Designing a minibinder for a bacterial NmrA-like domain

This site posed the problem of covering greasy surface and polar backbone with one small protein. The target, a bacterial NmrA-like domain-containing protein, offered a helix lined with hydrophobic side chains and flanked by charges, next to a strand whose exposed edge could accept hydrogen-bonding partners. All structures and effects described here were computed by modelling the interface, and none was measured.

Target sequence: MRWPYGAAAWAPIHERDIAAVAVRTLTEEGHGGMKYALTGPELLSQVDQLRAIEKAIGRPLRFEEISPESARQQMLAFLPPGLVDVVLDAWAKLVTEPALVTTTVADVTGTPARTFREWATDHAGDFHFSARNEFSHLHAS

Starting binder: MKFKFNELLLFSSDEERFKAVLEEVGKELIKRFPDIDPDKKLELIEEIKKNLRPNNDIGPGTFVIPVDRKKEENQ

Predicted starting complex, target first:
């Protein structure tokens, strides 16, 4: 995988945990006036996240660091320019400024937040990597 | 793979993340309230849709939920 800012780190959250907290805030008392910041339980770099995906799918994955400029051109193929710039700027900051990690999921639900490894396992079927390297045929990108 | 994998690593793509969250909200409502009235379920989903906000300042794919004090007391 060719990607920028491999050292950029944050705490990815499982969509099921977001849903669990959101439902409780509307269906249980005691949440009024609160502002919940929702994160996953662990700070992970993009490299760490790729390692978790590798383990979940049972196949080796390689992180190849590329320049932000090269990544920008790659991302413009499927994202609006304004969003590309926002994402790249956010990752640049996350290389040097660690993201916040909250305990909000556990505090609200009484259950530990799902790990990124659990997320990767739940989504393992969504990762379709060619075992033969995509350069072996003209790719549609 | 391209969008699913990119969606993970590009969790700041608000539309796809938001859609995934709302789908899980629907499932969570059925799980916790198996006999929920369909109109009430839709009402709660719309309420969450209004209040759930991305917070890319604390990390890609993270969210903030402001809870209105008035809503807490009214079923």

In the starting model, the 75-residue binder laid its second and third helices against target residues Glu15 to Thr27 and paired its strand with target Gly33 to Leu38. Each mutant was compared with the parent, meaning the best design up to that point.

K4N/E47W/V67L was predicted to bind worse. On the binder's strand, Leu67 kept its backbone bonds but lost contact with target Gly32, while Asn4 let go of target Asp126. Trp47, though larger than glutamate, still reached only target Leu26, so its bulk bought no new partner.

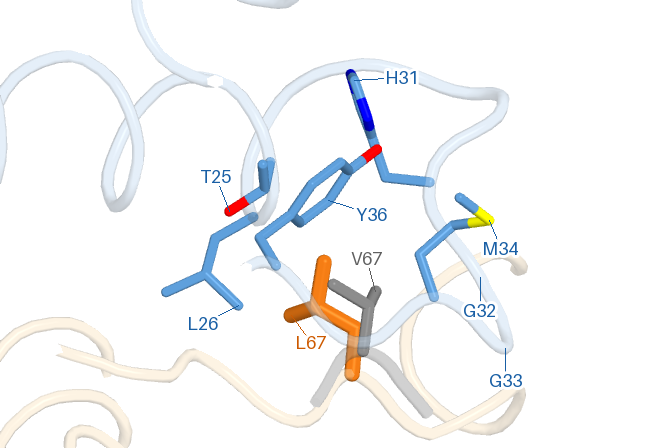
V67L beside target Thr25, His31 and Tyr36, with the old side chain gray, the new one orange and target residues blue. Here and below, any dashes link polar atoms that lie close in one sampled model; the text follows the consensus of the predictions, so the two can differ.

The calculation disfavored E28D/R32N/R53Y/P60E. In the binder's second helix, the shorter Asp28 took over the salt bridge role near this patch, pairing with target Arg24, but left target Ala20, and Arg32's bridge to target Glu28 disappeared. In the loop, Glu60 lost proline's packing on target Trp10 and Leu94. Tyr53 found no partner, and the binder shifted.

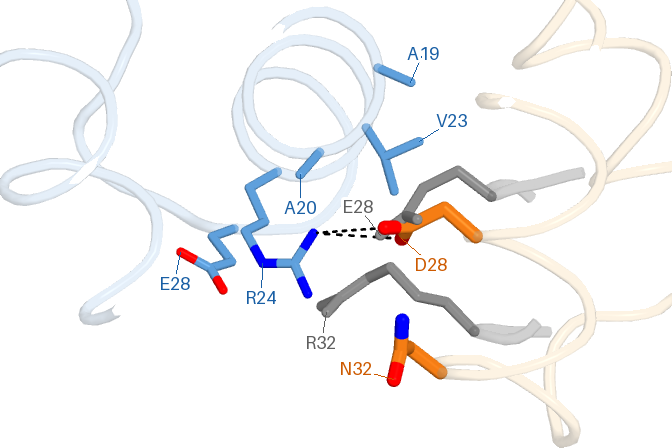
E28D and R32N near target Ala20, Val23, Arg24 and Glu28.

N6G/F11Y/L29E was predicted to weaken binding greatly. The model could not place this mutant reliably. Binder Leu29 had covered target Val23, where a carboxylate would probably be costly to bury, although the two changes in the first helix may also have contributed.

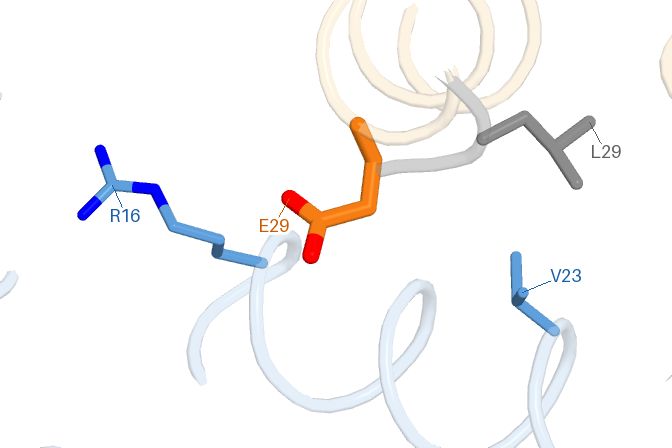
L29E laid onto the parent's pose, with target Arg16 and Val23.

For F11L/V21L/E72R, the prediction was weaker binding. Binder Glu72, in the last helix, had hydrogen-bonded to the backbone of target Gly30 and Gly32, whereas arginine merely rested against Gly32. Binder Leu21 exchanged target Glu15 for Ala19, and position 11 stayed unengaged.

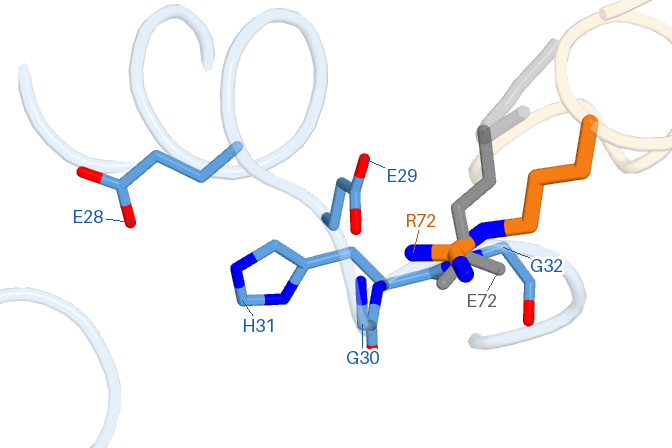
E72R near target Glu29 to Gly32, with the parent laid onto the new pose.

F5M/L8A/S12K/A20S was predicted to be tolerated. In the binder's first helix, Met5 dropped several hydrophobic partners but kept target Phe127 and added Phe129, and Ala8 only grazed target Trp119. Lys12 and Ser20 made faint contact. That so much could change with little effect suggested a loosely specified fit for the first helix.

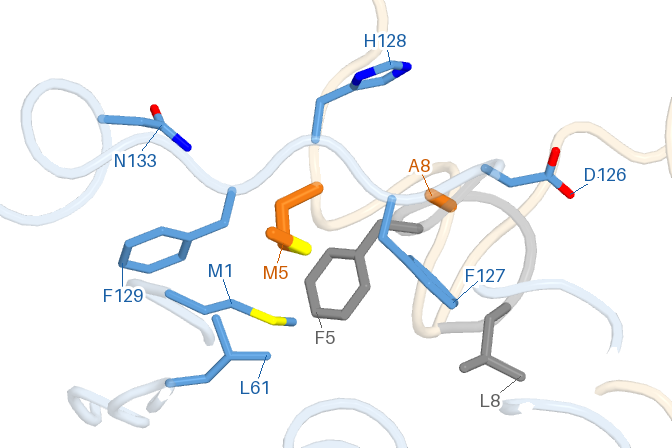
F5M and L8A with target Met1, Phe127 and Phe129, the parent laid onto the new pose.

F11L/I58V/V64E left predicted binding about the same. Binder Glu64 formed a salt bridge with target Lys35, but the smaller Val58 in the loop lost its firm hold on target Ala37 and Leu100. Gain and loss may have cancelled, with Leu11 contributing little.

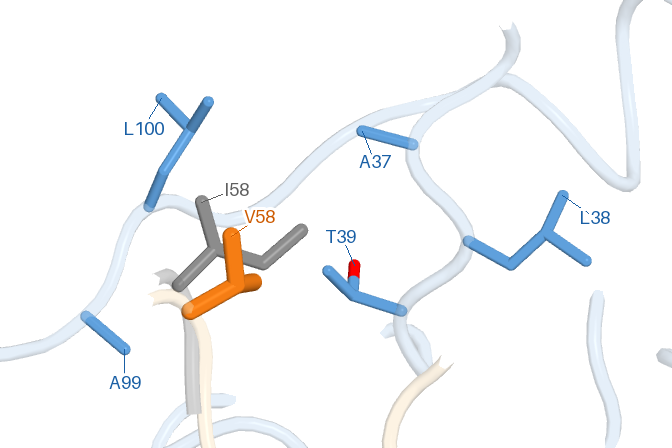
I58V beside target Ala37, Thr39 and Leu100.

L10F/L44F/N56P/I58L was predicted to bind better and became the parent. Phe44, in the binder's third helix, covered target Thr27 as well as Leu26, and Leu58 added target Thr39 to Ala37 and Leu100. Phe10 engaged the target less than leucine had, and Pro56 had no steady contact, though it may have stiffened the loop. Broader packing was a plausible cause, but no single change could be credited.

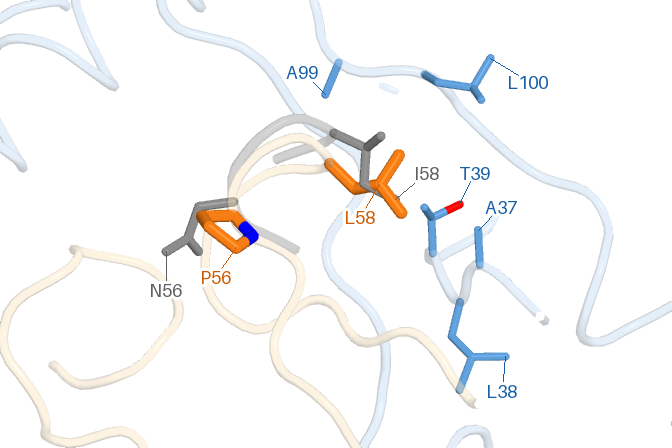
I58L and N56P near target Ala37, Thr39 and Leu100.

The calculation was indifferent to F3L/L9P/F10L. Binder Leu3 reached target Phe129 and Phe135, Pro9 moved to target Trp119 and Phe127, and Leu10 met target Gln49, Ile53 and Phe116. The binder's N-terminal region seemed able to swap one hydrophobic patch for another.

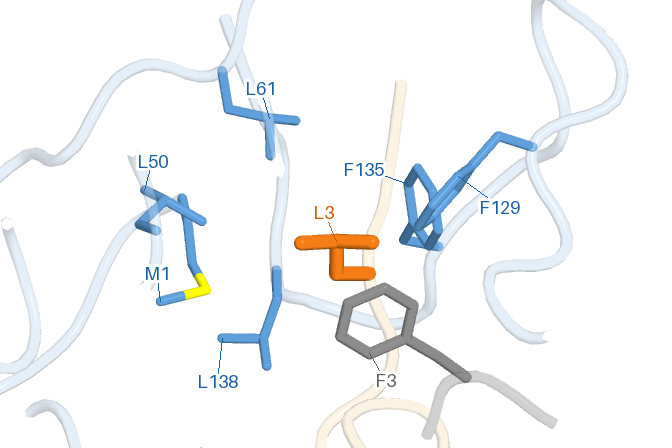
F3L near target Phe129 and Phe135, with the parent laid onto the new pose.

N6V/F11S/E28G/L52F was predicted to be severely damaging. No dependable complex emerged. In this parent, binder Phe11 lay among target Trp3, Met75, Leu79 and Trp91, which serine could hardly cover. Glycine at 28 removed the side chain covering target Ala20 and Val23 and may have loosened the helix, while Phe52 put a ring where leucine had met target Ile18.

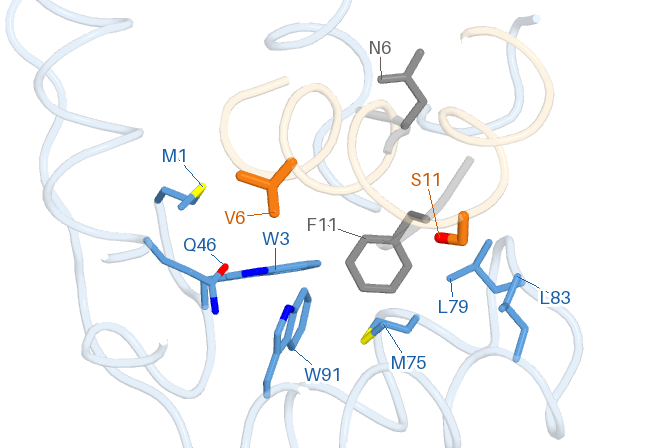
F11S and N6V with target Trp3, Met75, Leu79 and Trp91.

F11L/E28I/P60Y/V67N was strongly disfavored by the calculation. The binder moved, Leu11 lost the hydrophobic cluster, and Tyr60 lost the backbone bond to target Trp10. Asn67 hydrogen-bonded to target His31 but gave up Thr25 and Tyr36. Binder Ile28 still covered target Ala20 and Val23, so the contacts revealed no obvious fault there.

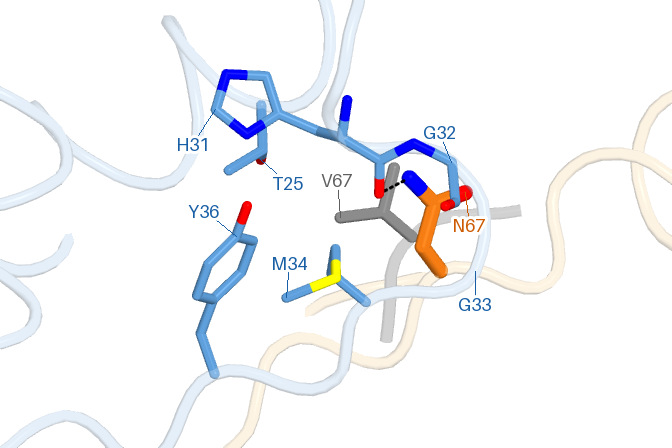
V67N beside target Thr25, His31, Gly33 and Tyr36.

Much weaker binding was predicted for F5Q/L8Y/E28K/L58M. Binder Lys28 kept its packing but brought a positive charge near target Arg114 and Arg16, making repulsion a plausible contributor. Binder Met58 traded target Thr39 for Thr102, Gln5 and Tyr8 engaged little or nothing, and binder Arg17 lost its salt bridge to target Glu15.

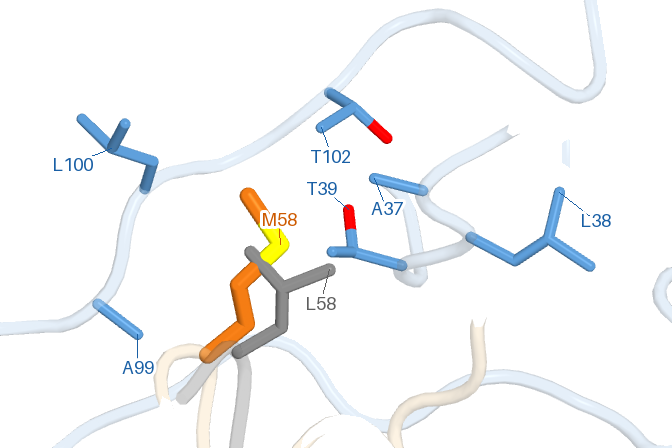
L58M beside target Ala37, Thr39, Leu100 and Thr102.

L8F/F10D/G59A/P60Y was predicted to bind far worse. Binder Tyr60 kept its contacts with target Trp10, but Phe8, Asp10 and Ala59 had no steady partners, the binder shifted, and the bridge to target Glu15 broke. The small local losses explained the drop poorly. Replacing neighboring glycine and proline may have reshaped the loop.

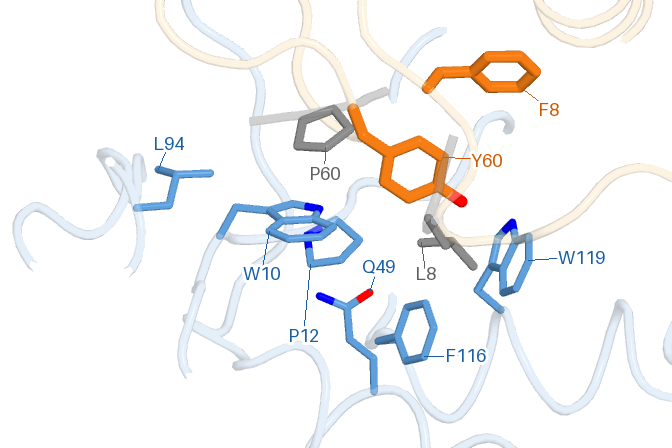
P60Y and L8F with target Trp10, Leu94 and Trp119.

L8N/R17K/T62N was predicted to strengthen binding, and its changes were carried forward. Just before the binder's strand, Thr62 had only brushed the target, whereas Asn62 hydrogen-bonded to the backbone of target Ala11 and Ile13 and packed against Ile13 and Thr39. An amide suits exposed backbone because it both donates and accepts hydrogen bonds. Binder Lys17 preserved arginine's bonds to target Ile13 and Glu15, Asn8 had no steady contact, and binder Asp57 gained a backbone bond to target Leu100. The new hydrogen bonds were a likely explanation, though the changes were never separated.

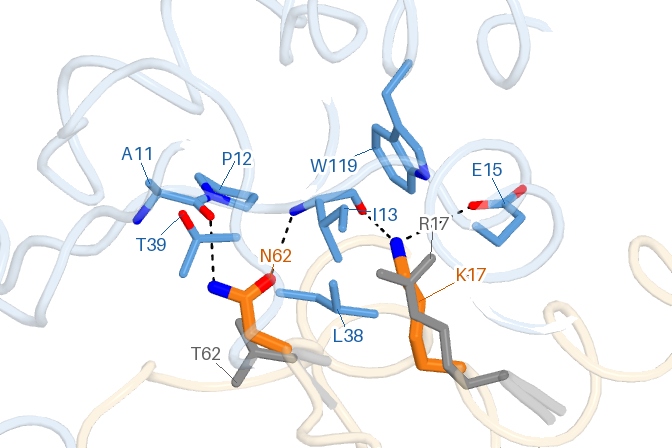
R17K and T62N with target Ala11, Ile13, Glu15 and Thr39.

F5Y/N6Y/A20L/K71R made little difference to predicted binding. Binder Tyr6 gained target Met1 and Trp3, Tyr5 lost target Leu50, and Leu20 stayed on target Glu15. Binder Arg71 bonded to the backbone of target Thr25 and Leu26, a reminder that extra contacts need not yield a net gain.

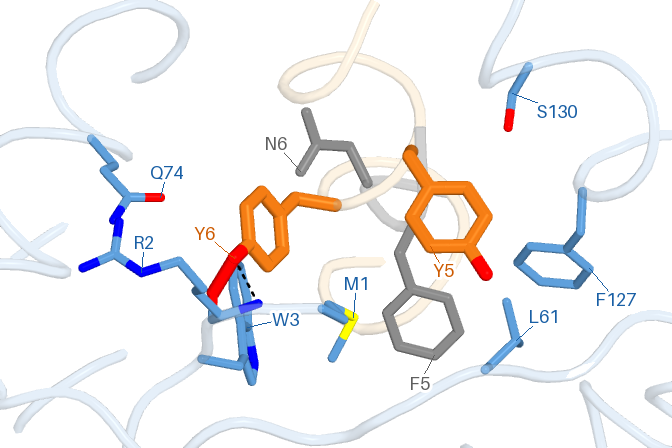
F5Y and N6Y near target Met1 and Trp3.

P60I/F63M/V67K was also predicted to be tolerated. Binder Ile60 kept the backbone bond to target Trp10 and found target Val87 and Trp91, and Met63 kept phenylalanine's contacts. Binder Lys67 lost its strand pairing and touched only target Gly33. New contacts in the shifted complex, including binder Arg69 bonding to target His31, may have compensated.

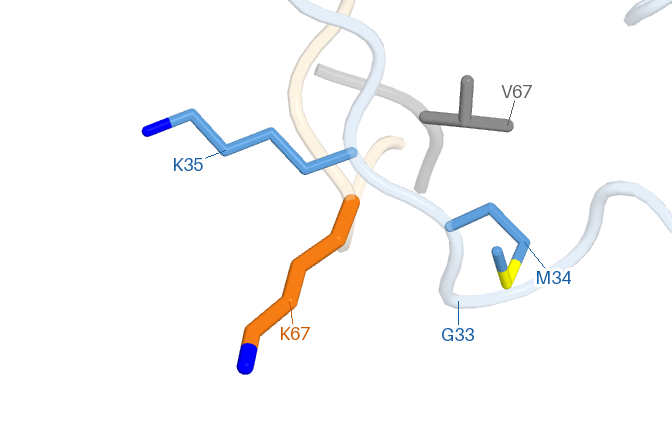
V67K beside target Gly33, Met34 and Lys35, with the parent laid onto the new pose.

I48F/F63Y/I65H was predicted to weaken binding. Binder Tyr63 kept its contacts and His65 added a hydrogen bond to target Thr25, but this set a polar ring among target Ala22, Leu26 and Leu38, where shedding water may have been costly. In the binder's third helix, Phe48 and Glu47 lost target Leu26, and nearby Leu52 lost target Ile18.

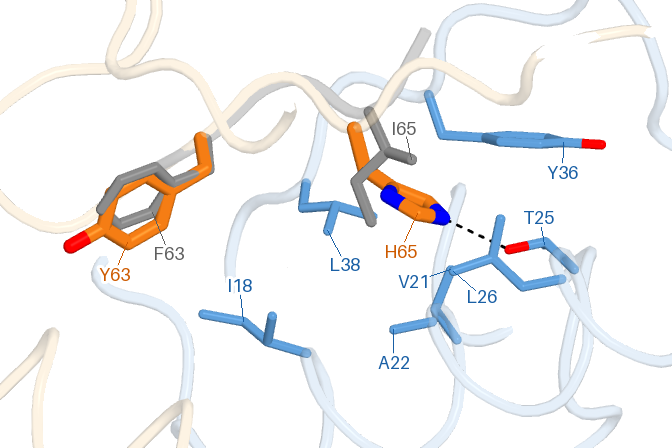
I65H and F63Y with target Ile18, Ala22, Thr25 and Leu38.

Predicted binding held steady with F33Y/L58R/V67T. Binder Tyr33 added a hydrogen bond to target Thr27, and Arg58 still packed on target Thr39 and Leu100. Thr67, shaped much like valine, retained target Thr25 and Tyr36 while bonding to the backbone of His31 and Met34. Polar losses elsewhere, including the bridge to target Glu15, may have offset these gains.

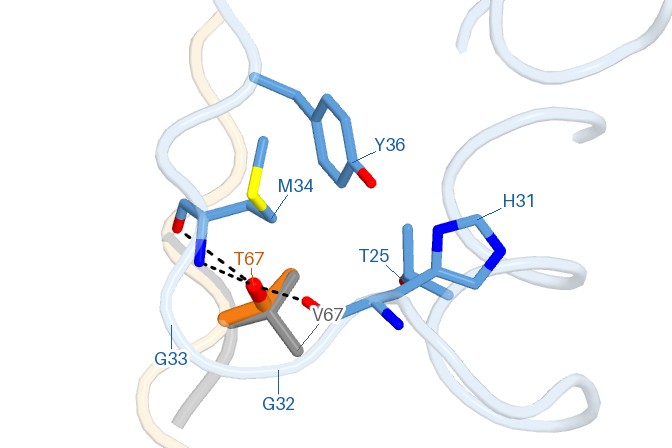
V67T beside target Thr25, His31, Met34 and Tyr36.

The calculation neither favored nor disfavored R32D/V64Y/K71V. Binder Asp32 lost the bridge to target Glu28 but also removed a positive charge beside target Arg24, so the bridge appeared dispensable. Binder Tyr64 gave up valine's packing on target Lys35 and Ala37, and position 71 remained unengaged.

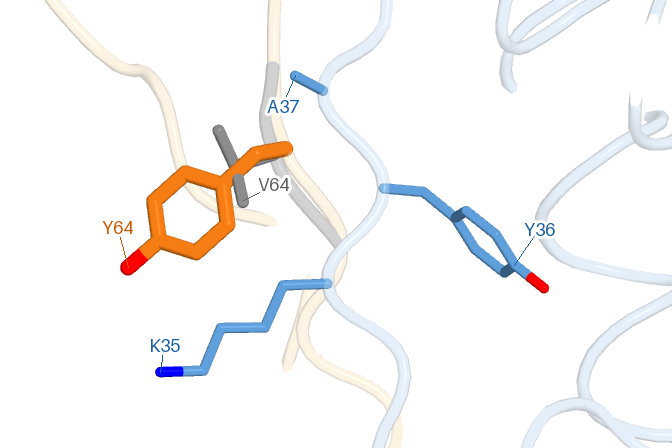
V64Y beside target Lys35, Tyr36 and Ala37.

The best design overall combined L10F/L44F/N56P/I58L with L8N/R17K/T62N. It was predicted to bind better than the start, with a confidently modelled interface.

Final binder: MKFKFNENLFFSSDEEKFKAVLEEVGKELIKRFPDIDPDKKLEFIEEIKKNLRPNPDLGPGNFVIPVDRKKEENQ

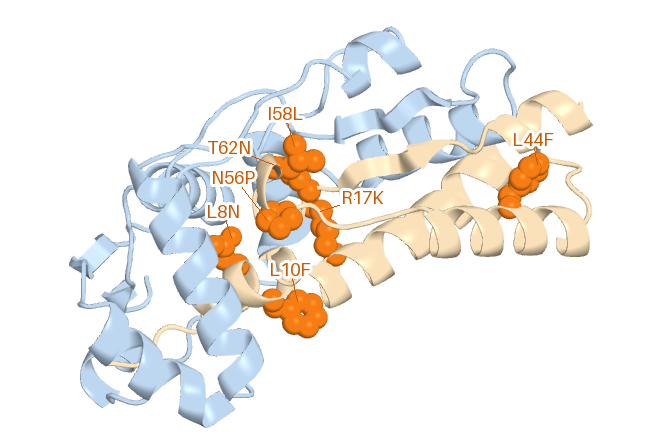
The final complex, with the target pale blue, the binder pale orange and side chains that differ from the start as orange spheres.

Taken together, the predictions favored hydrophobic cover for target Ile18, Ala19, Ala22, Val23 and Leu26, supplied by binder Val21, Val25, Leu29, Phe44, Ile48 and Leu52. Alongside it, they favored a strand paired with target Tyr36 and Leu38, with isoleucine at binder position 65 and a nonpolar residue at 63. The best design also used Leu58 against target Leu100, Asn62 against the backbone of target Ala11 and Ile13, Lys17 beside target Glu15, and Glu72 against the target's Gly32 loop. Binder positions 32 and 64 and much of the N-terminal region accepted substitutions, and 67 accepted threonine or lysine.

The predictions argued against replacing binder Glu28, since every mutant that did so was disfavored, and against glutamate at 29, tyrosine or glutamate at 60, histidine at 65 and aromatic rings at 8. Each of these arrived with other changes, so they remain cautions inferred from combinations.